# Binder swaps against an McjB C-terminal domain protein

The target is the microcin J25-processing protein McjB C-terminal domain-containing protein from Sphingomonadaceae.

Target sequence: MLHRAFCRSAGRLIAFLEHNRGGNSDGEKLKFPYSRLFPQNCCEGVSAIFSILLAEKYGLKDVAIIRGTDPGPYEHHFWVRAGGRIYDLTAQQFGGLEPVFGALEHPLAVKFSDQTERGETDAVDRDEIIALYHRDIIPF

Starting binder sequence: SRLDEAVDKVIRRGSRGEYTPEQAEAIMNRLIAKAITEGAPPKFVGWVKRKKVPLVAYLKEEERLRQ

Here is the predicted structure of the unmutated complex.
């Protein structure tokens, strides 16, 4: 079942990102916007990494990055829709939440109610992410 | 908005090392001024100001770590 495989890959990626942030500049295996602050402020980059690796490992075509906007304070948050399910590997930055692994609906959908699908982002270097995955540096 | 995307682009470029903290601050200040001049809602101007602070702080820490 693809959902279970995606959840295992998500868990491996989170563990990597937590470990990656703990190094100094020479210790970070992967640098991207706010990577040292994971899970804070890096939702776009993490969503991009997850989307790239889902496509690379599983051949998944049904993957999109979602940008949600909270119209109250005018704040944005990014997550992934993959195979009809929601994945949010940075949701834990919001108090009382856990990462979202394959939910049918995003727990924060009401808060970030204005949602758009985002196309390609340069928040990360696609070729770098793919190379690090094939070199077994990013577990997925 | 076009200004919304411009702010995101500055953050992405800055985090890739394209700007010093001083350059990033100057660019963000110009975006804030442009938003005000174009009559953007106060919430949007507030958002740009809130994005500037952590970007500049992050870039200053990146500089420190390289030394």
């Amino acid at each position: 079942m693809l959902h279970r495989a995606f959840c295992r890959s998500a868990g491996r990626l989170i563990a990597f990102l937590e470990h990656n942030r703990g190094g100094n500049s020479d210790g970070e295996k992967l640098k991207f916007p706010y990577s040292r602050l994971f899970p804070q402020n890096c939702c776009e980059g993490v969503s991009a990494i997850f989307s790239i690796l889902l496509a690379e490992k599983y051949g998944l075509k049904d993957v999109a990055i979602i940008r949600g906007t909270d119209p109250g304070p005018y704040e944005h948050h990014f997550w992934v829709r993959a195979g009809g399910r929601i994945y949010d590997l940075t949701a834990q930055q919001f108090g009382g939440l856990e990462p979202v692994f394959g939910a049918l609906e995003h727990p924060l959908a009401v808060k970030f109610s204005d949602q758009t699908e985002r196309g390609e982002t340069d928040a990360v270097d696609r070729d770098e992410i793919i190379a690090l995955y094939h070199r077994d540096i990013i577990p997925f | 908005s076009r200004l919304d995307e411009a702010v995101d682009k500055v953050i992405r470029r800055g985090s890739r090392g394209e700007y010093t903290p001083e350059q990033a601050e100057a660019i963000m200040n110009r975006l804030i001024a442009k938003a005000i001049t174009e009559g953007a809602p106060p919430k949007f101007v507030g958002w740009v100001k809130r994005k500037k602070v952590p970007l500049v702080a992050y870039l200053k820490e990146e500089e420190r770590l390289r030394q």

Every structure and binding outcome here is computed, and none is measured.

## The patch around target R67 and Y74

Q: Binder D4 forms a salt bridge with target R67 and hydrogen bonds with Y74 and H76, while binder K43 rests on target G72 and bonds to its backbone. If the starting binder acquires D4E and K43V, which way does binding move?

A: Sharply upward, by prediction, and this mutant becomes the current lead. E4 keeps the aspartate's contacts and also lies against target Y74, V43 rests on target P73, and binder Y58 gains a hydrogen bond to the target R36 backbone. The longer acid and the nonpolar valine may both fit better, but their effects cannot be separated.

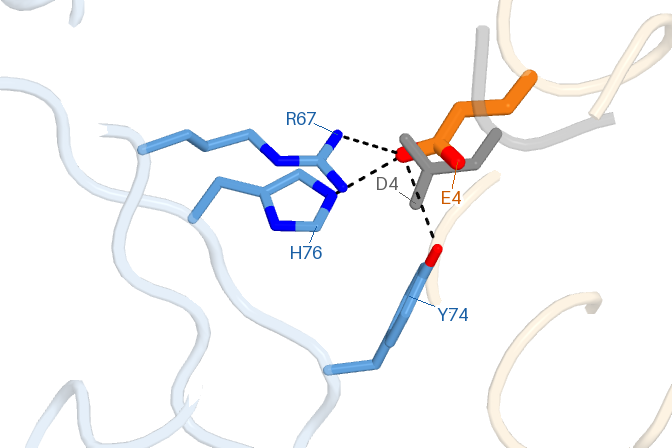
D4E beside target R67, Y74 and H76, with the old side chain gray, the new one orange and target residues blue. In every panel, a dashed line is a polar contact in that particular model; the text follows the consensus of the predictions, so the two can differ.

Q: Binder E4 pairs with target R67 and bonds to Y74 and H76, the rings that binder W47 lies against. How would you characterise the effect of E4Q with W47M?

A: Unfavourable: predicted binding suffers greatly. No reliable bound arrangement emerges, so losing the charge or the broad indole ring is only a plausible cause.

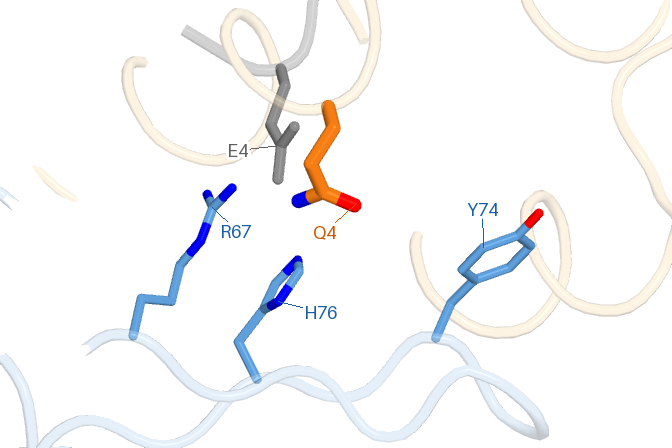
E4Q with target R67, Y74 and H76.

## Backbone contacts at target D122, P73 and Y34

Q: Binder R16 hydrogen bonds to the backbone of target D122. Is R16K a help, a hindrance or neither?

A: Neither, really, as modelled, and the current lead keeps R16. The lysine finds no lasting partner on the target, which suggests that the arginine's bond contributes little.

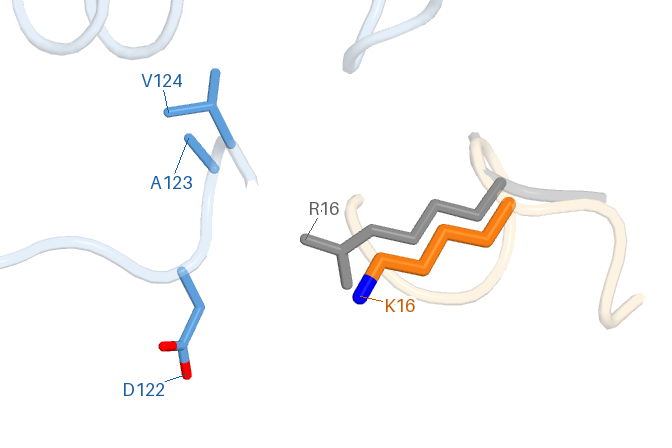
R16K with target D122, A123 and V124.

Q: Binder R50 forms a salt bridge with target E75 and bonds to the P73 backbone, while binder L55 bonds through its own backbone to target Y34. Do R50P and L55M strengthen the binder's hold?

A: No, predicted binding gets much weaker, and the binder cannot be placed with confidence. Proline removes the positive charge and may distort helix 3, though a cost from L55M cannot be excluded.

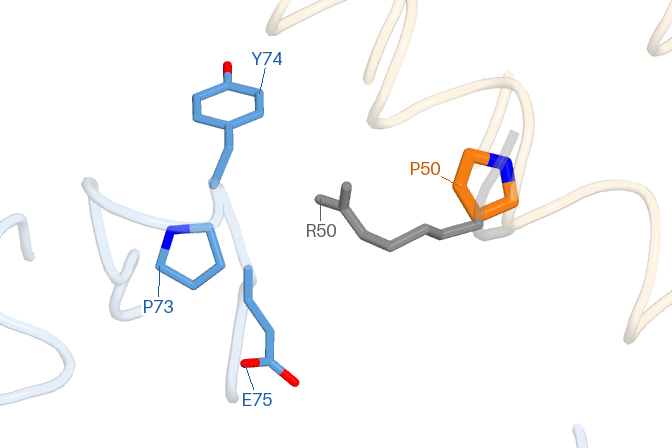
R50P with target P73, Y74 and E75.

## Target P33 to L37 and the loop at G72

Q: Binder Y58 lies across target Y34, R36 and L37 and bonds to the R36 backbone. Is Y58L likely to harm binding?

A: Yes, it is predicted to be very harmful. Leucine retains only the contact with target Y34, and binder E62 and L65 no longer press against target R36. A smaller side chain that cannot hydrogen bond probably leaves R36 poorly held.

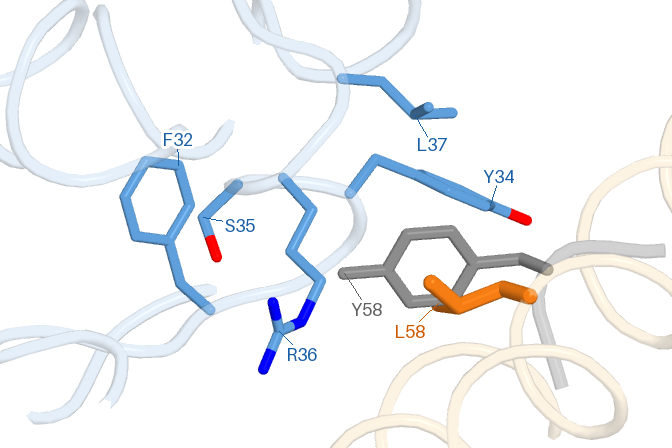
Y58L with target Y34, R36, L37 and their neighbours.

Q: Binder S15 touches target P33, and binder V43 touches target P73. If the current lead acquires S15V and V43N, which way does binding move?

A: Steeply downward, by prediction. V15 still meets target P33, while N43 trades target P73 for contact with Y74 and bonds to the P71 and G72 backbone. Binder Y58 loses its bond to the target R36 backbone. The new polar contacts may not repay the cost of shedding water, or branched valine may suit position 15 poorly.

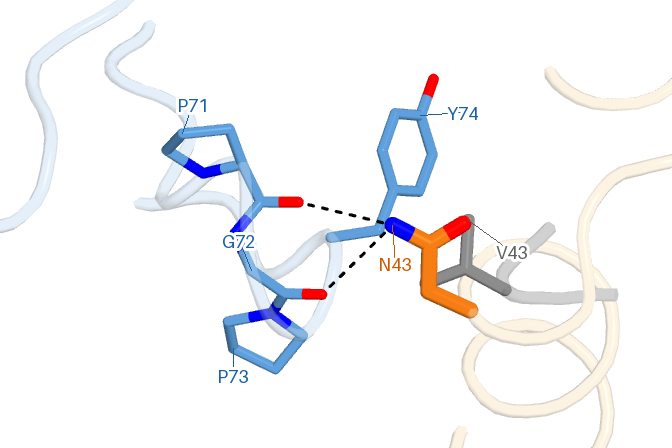
V43N with target P71, G72, P73 and Y74.

Q: Binder Y58 covers target Y34, R36 and L37, with a bond to the R36 backbone. How would you characterise the effect of Y58N?

A: Neutral: computed binding is about the same, and Y58 stays. Asparagine touches target Y34 and bonds to R36 through both side chain and backbone. Among other shifts, binder E61 replaces E62 in lying against target R36. Given the leucine result, hydrogen bonding here may make up for the missing ring.

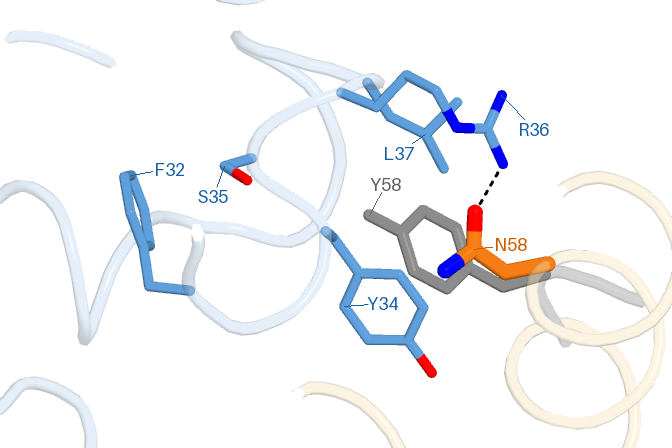
Y58N with target Y34, S35, R36 and their neighbours.

Q: Binder E62 forms salt bridges with target K31 and R36 and leans on R36, but also sits near the like-charged target E28. What is your verdict on E62K: help, hindrance or neither?

A: A major hindrance in the prediction. The binder sits differently on the target, and K62 makes no stable contact. Attraction to the target's basic residues probably outweighs any repulsion from E28.

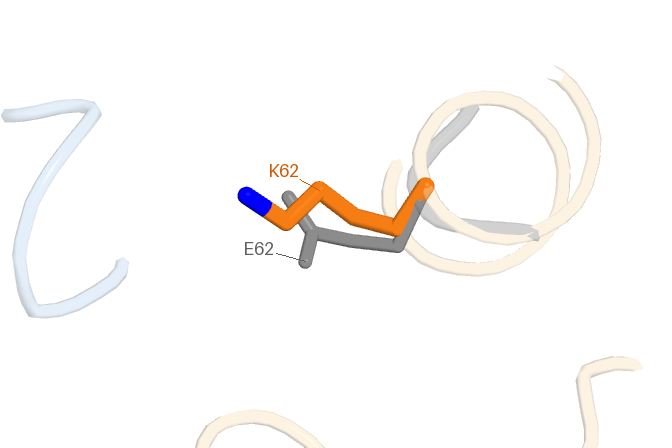
E62K, with the old binder overlaid on the new pose and no target residue near enough to draw.

Q: Binder I11 rests on target Y34, and binder R50 engages target E75 and the P73 backbone. Do I11L and R50Q strengthen the binder's hold?

A: No, binding is expected to weaken greatly. There is no trustworthy bound structure to inspect. Glutamine cannot form the salt bridge and leucine changes the shape offered to target Y34, so either could be responsible.

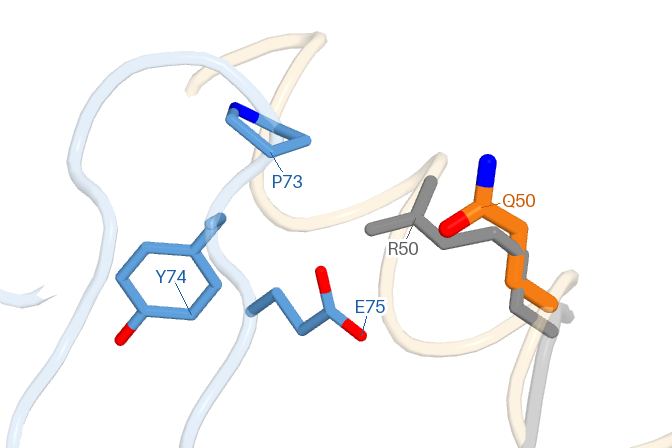
R50Q with target P73, Y74 and E75.

## Binder helix 1 and its partners

Q: Binder G14 lies in helix 1 and has no persistent contact with the target. Is G14A likely to be harmful?

A: No, it is predicted to be beneficial, and this mutant becomes the current lead. A14 makes no steady contact either, but binder I11 now reaches target P33, while binder R12 loses its salt bridge to target D122. Alanine favours a helix more than glycine does, so the gain may come from a steadier helix 1.

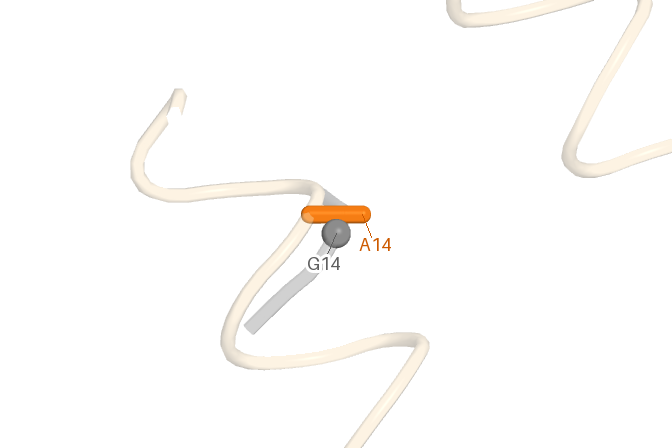
G14A, with no target residue near enough to draw.

Q: Binder E4 engages target R67, Y74 and H76, and binder S15 touches target P33. If the current lead acquires E4L and S15E, which way does binding move?

A: Far downward, as computed. L4 only grazes target Y74, while E15 lies against target P33 and Y34. Salt bridges form from binder D8 to target R67 and from binder R12 and R16 to target D122, but binder I11, V43 and L55 lose contacts. Losing the polar network at position 4 is a likely cause, though E15 may contribute.

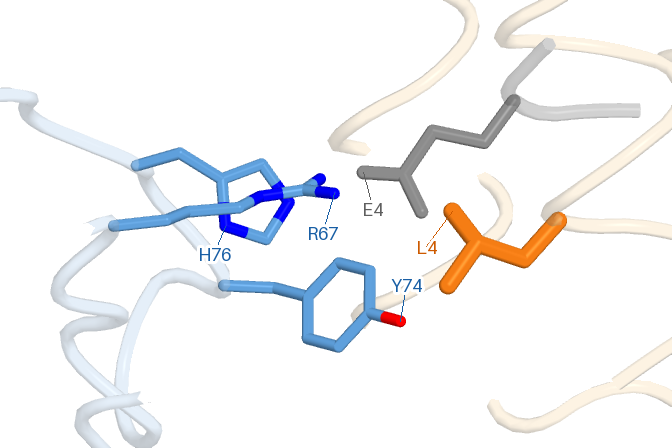
E4L with target R67, Y74 and H76.

Q: Binder S15 sits against target P33. How would you characterise the effect of S15A alone?

A: Unfavourable: modelled binding suffers. Alanine still touches target P33, and binder R12 regains its salt bridge to target D122. However, binder I11 leaves target P33 and binder Y58 loses its bond to the target R36 backbone. These indirect losses may account for the decline.

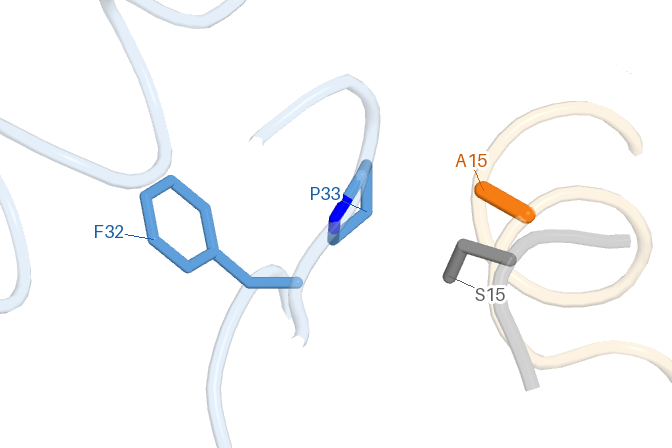
S15A with target F32 and P33.

Q: Binder E4 pairs with target R67 and bonds to Y74 and H76, while binder V43 rests on target P73. Are E4N and V43I together a help, a hindrance or neither?

A: A large hindrance, by prediction. N4 keeps the contacts with target Y74 and H76, and I43 stays on target P73. The salt bridge to target R67 is the evident loss and a likely cause, although the bulkier isoleucine is not tested separately.

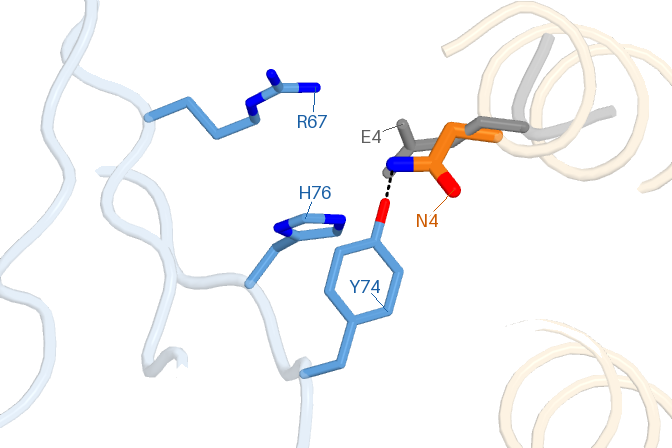
E4N with target R67, Y74 and H76.

Q: Binder S15 touches target P33, and binder P54 only brushes target Y34 and N41. Do S15A and P54A strengthen the binder's hold?

A: Yes, predicted binding strengthens, and both swaps enter the current lead. A15 meets target F32 as well as P33, A54 remains at the fringe of the interface, and binder V43 gains contact with target Y74. Since S15A alone is unfavourable, P54A makes the difference in this pairing. Removing a proline may let helix 3 settle into a better shape.

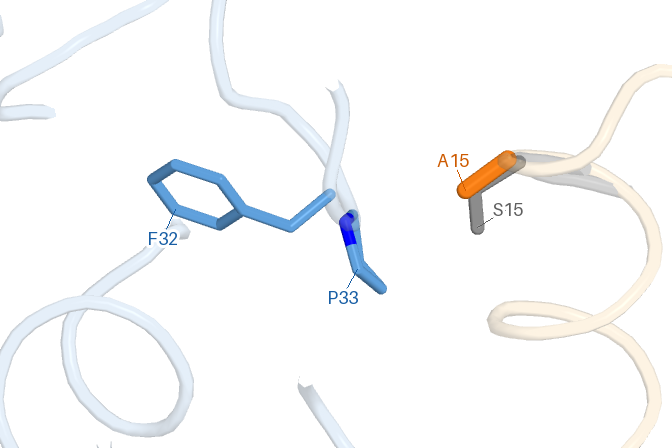
S15A with target F32 and P33.

Q: Binder E4 engages target R67, Y74 and H76. Binder R12 forms a salt bridge with target E44, bonds to T121 and lies along D122 and A123. Are E4Q and R12S likely to be harmful?

A: Yes, severely so in the prediction. Q4 still bonds to target Y74 and H76, and S12 touches target D122 and bonds to its backbone. The salt bridges to target R67 and E44 are gone, probably outweighing a new one between binder E62 and target K31.

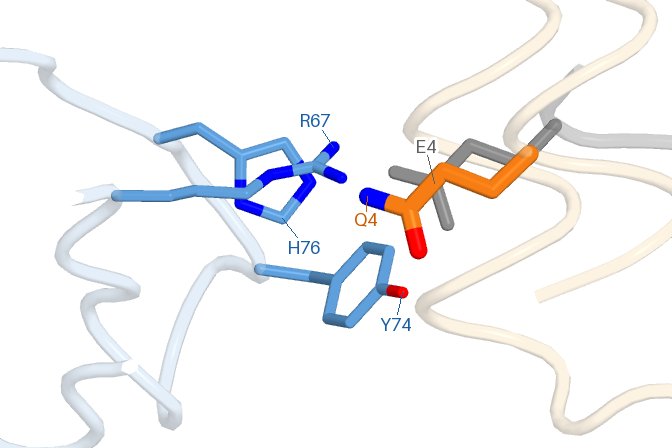
E4Q with target R67, Y74 and H76.

## The surfaces around target Y34 and Y74

Q: Binder Y58 lies on target Y34, R36 and L37 and hydrogen bonds with R36. If the current lead acquires Y58E, which way does binding move?

A: Downward, by prediction. Glutamate touches the same residues and bonds to the backbone of target Y34, S35 and R36, so its own contacts do not explain the drop. Partly burying a charge may be costly. Among other shifts, binder V43 leaves target P73 and binder L55 trades its bond to target Y34 for packing.

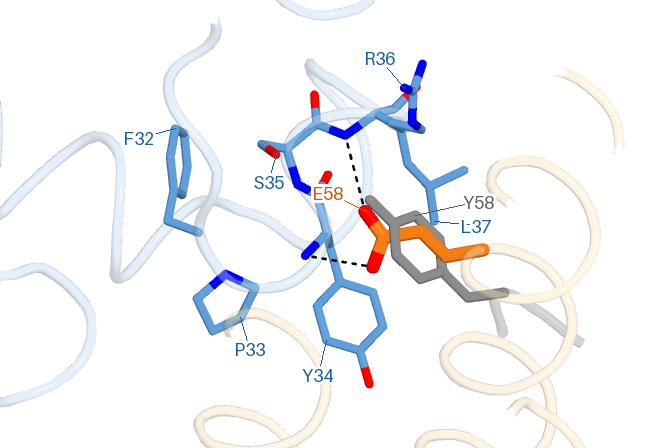
Y58E with the target stretch from F32 to L37.

Q: Binder E4 pairs with target R67 and bonds to Y74 and H76, while the backbone of binder L55 bonds to target Y34. How would you characterise the effect of E4K with L55M?

A: Strongly unfavourable for computed binding. K4 touches target H76 but loses the hydrogen bonds and puts a positive charge beside target R67, and binder V43 slips off target Y74. M55 preserves the backbone bond, making the charge reversal the likelier cause.

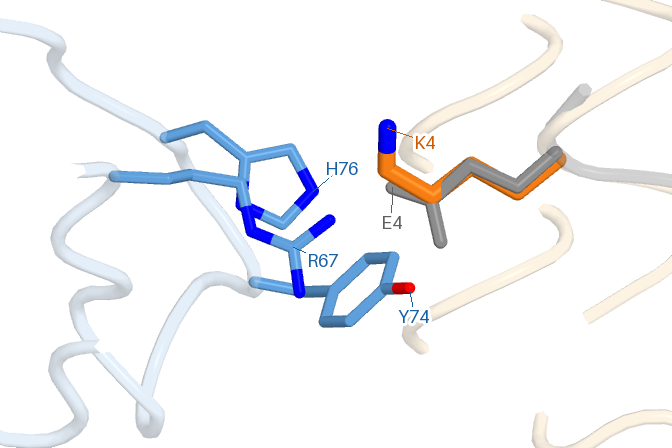
E4K with target R67, Y74 and H76.

Q: Binder E4 engages target R67, Y74 and H76, and binder A54 lightly touches target Y34 and N41. What is your verdict on E4Q with A54M: help, hindrance or neither?

A: A severe hindrance, as modelled. Q4 keeps its contacts with target Y74 and H76 but not the R67 salt bridge. M54 presses on target Y34 and N41, while binder I11, L55 and Y58 lose contacts nearby. Lost charge, crowding or both may outweigh the salt bridges gained by binder R12 and E62.

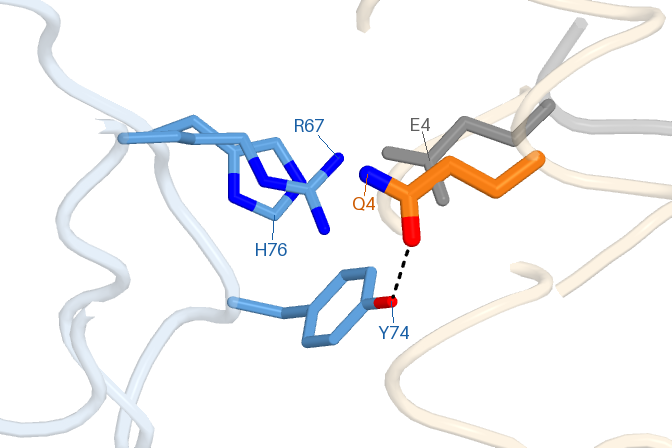
E4Q with target R67, Y74 and H76.

## The whole interface

The best design overall carries D4E, G14A, S15A, K43V and P54A. It is predicted to bind far better than the starting binder, and its interface is modelled with confidence.

Final binder sequence: SRLEEAVDKVIRRAARGEYTPEQAEAIMNRLIAKAITEGAPPVFVGWVKRKKVALVAYLKEEERLRQ

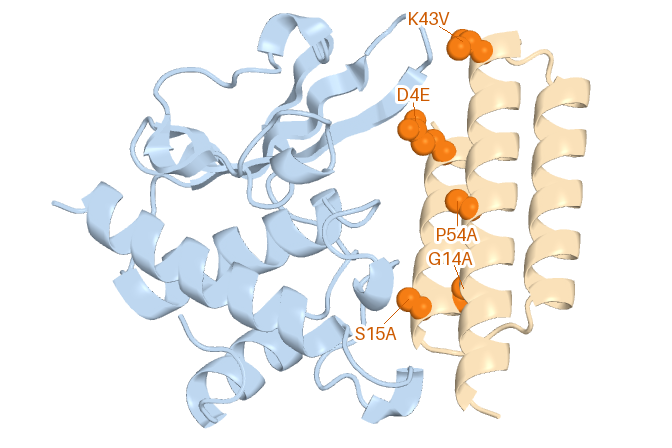
The final complex, with the target pale blue, the binder pale orange and side chains that differ from the start as orange spheres.

The predictions favour glutamate at binder position 4, where it pairs with target R67 and bonds to Y74 and H76. Every mutant that replaces this glutamate fares far worse, although each carries a second swap. Nearby, binder V43, F44 and W47 supply nonpolar surface for the patch formed by target P73, Y74 and H76. Binder R12 and R50 offer positive charges to target E44 and E75, and both seem worth keeping, though neither is changed alone.

Along target F32 to L37, the predictions favour nonpolar contact from binder I11, an acid at binder position 62 facing target R36, and an uncharged side chain that can hydrogen bond at 58, either tyrosine or asparagine. Within the binder's helices they favour alanine at 14, and at 15 when paired with alanine at 54.

The clearest things to avoid are leucine or glutamate at binder position 58 and lysine at 62. The paired swaps also argue against a neutral or positive residue at 4, and against giving up the arginines at 12 and 50.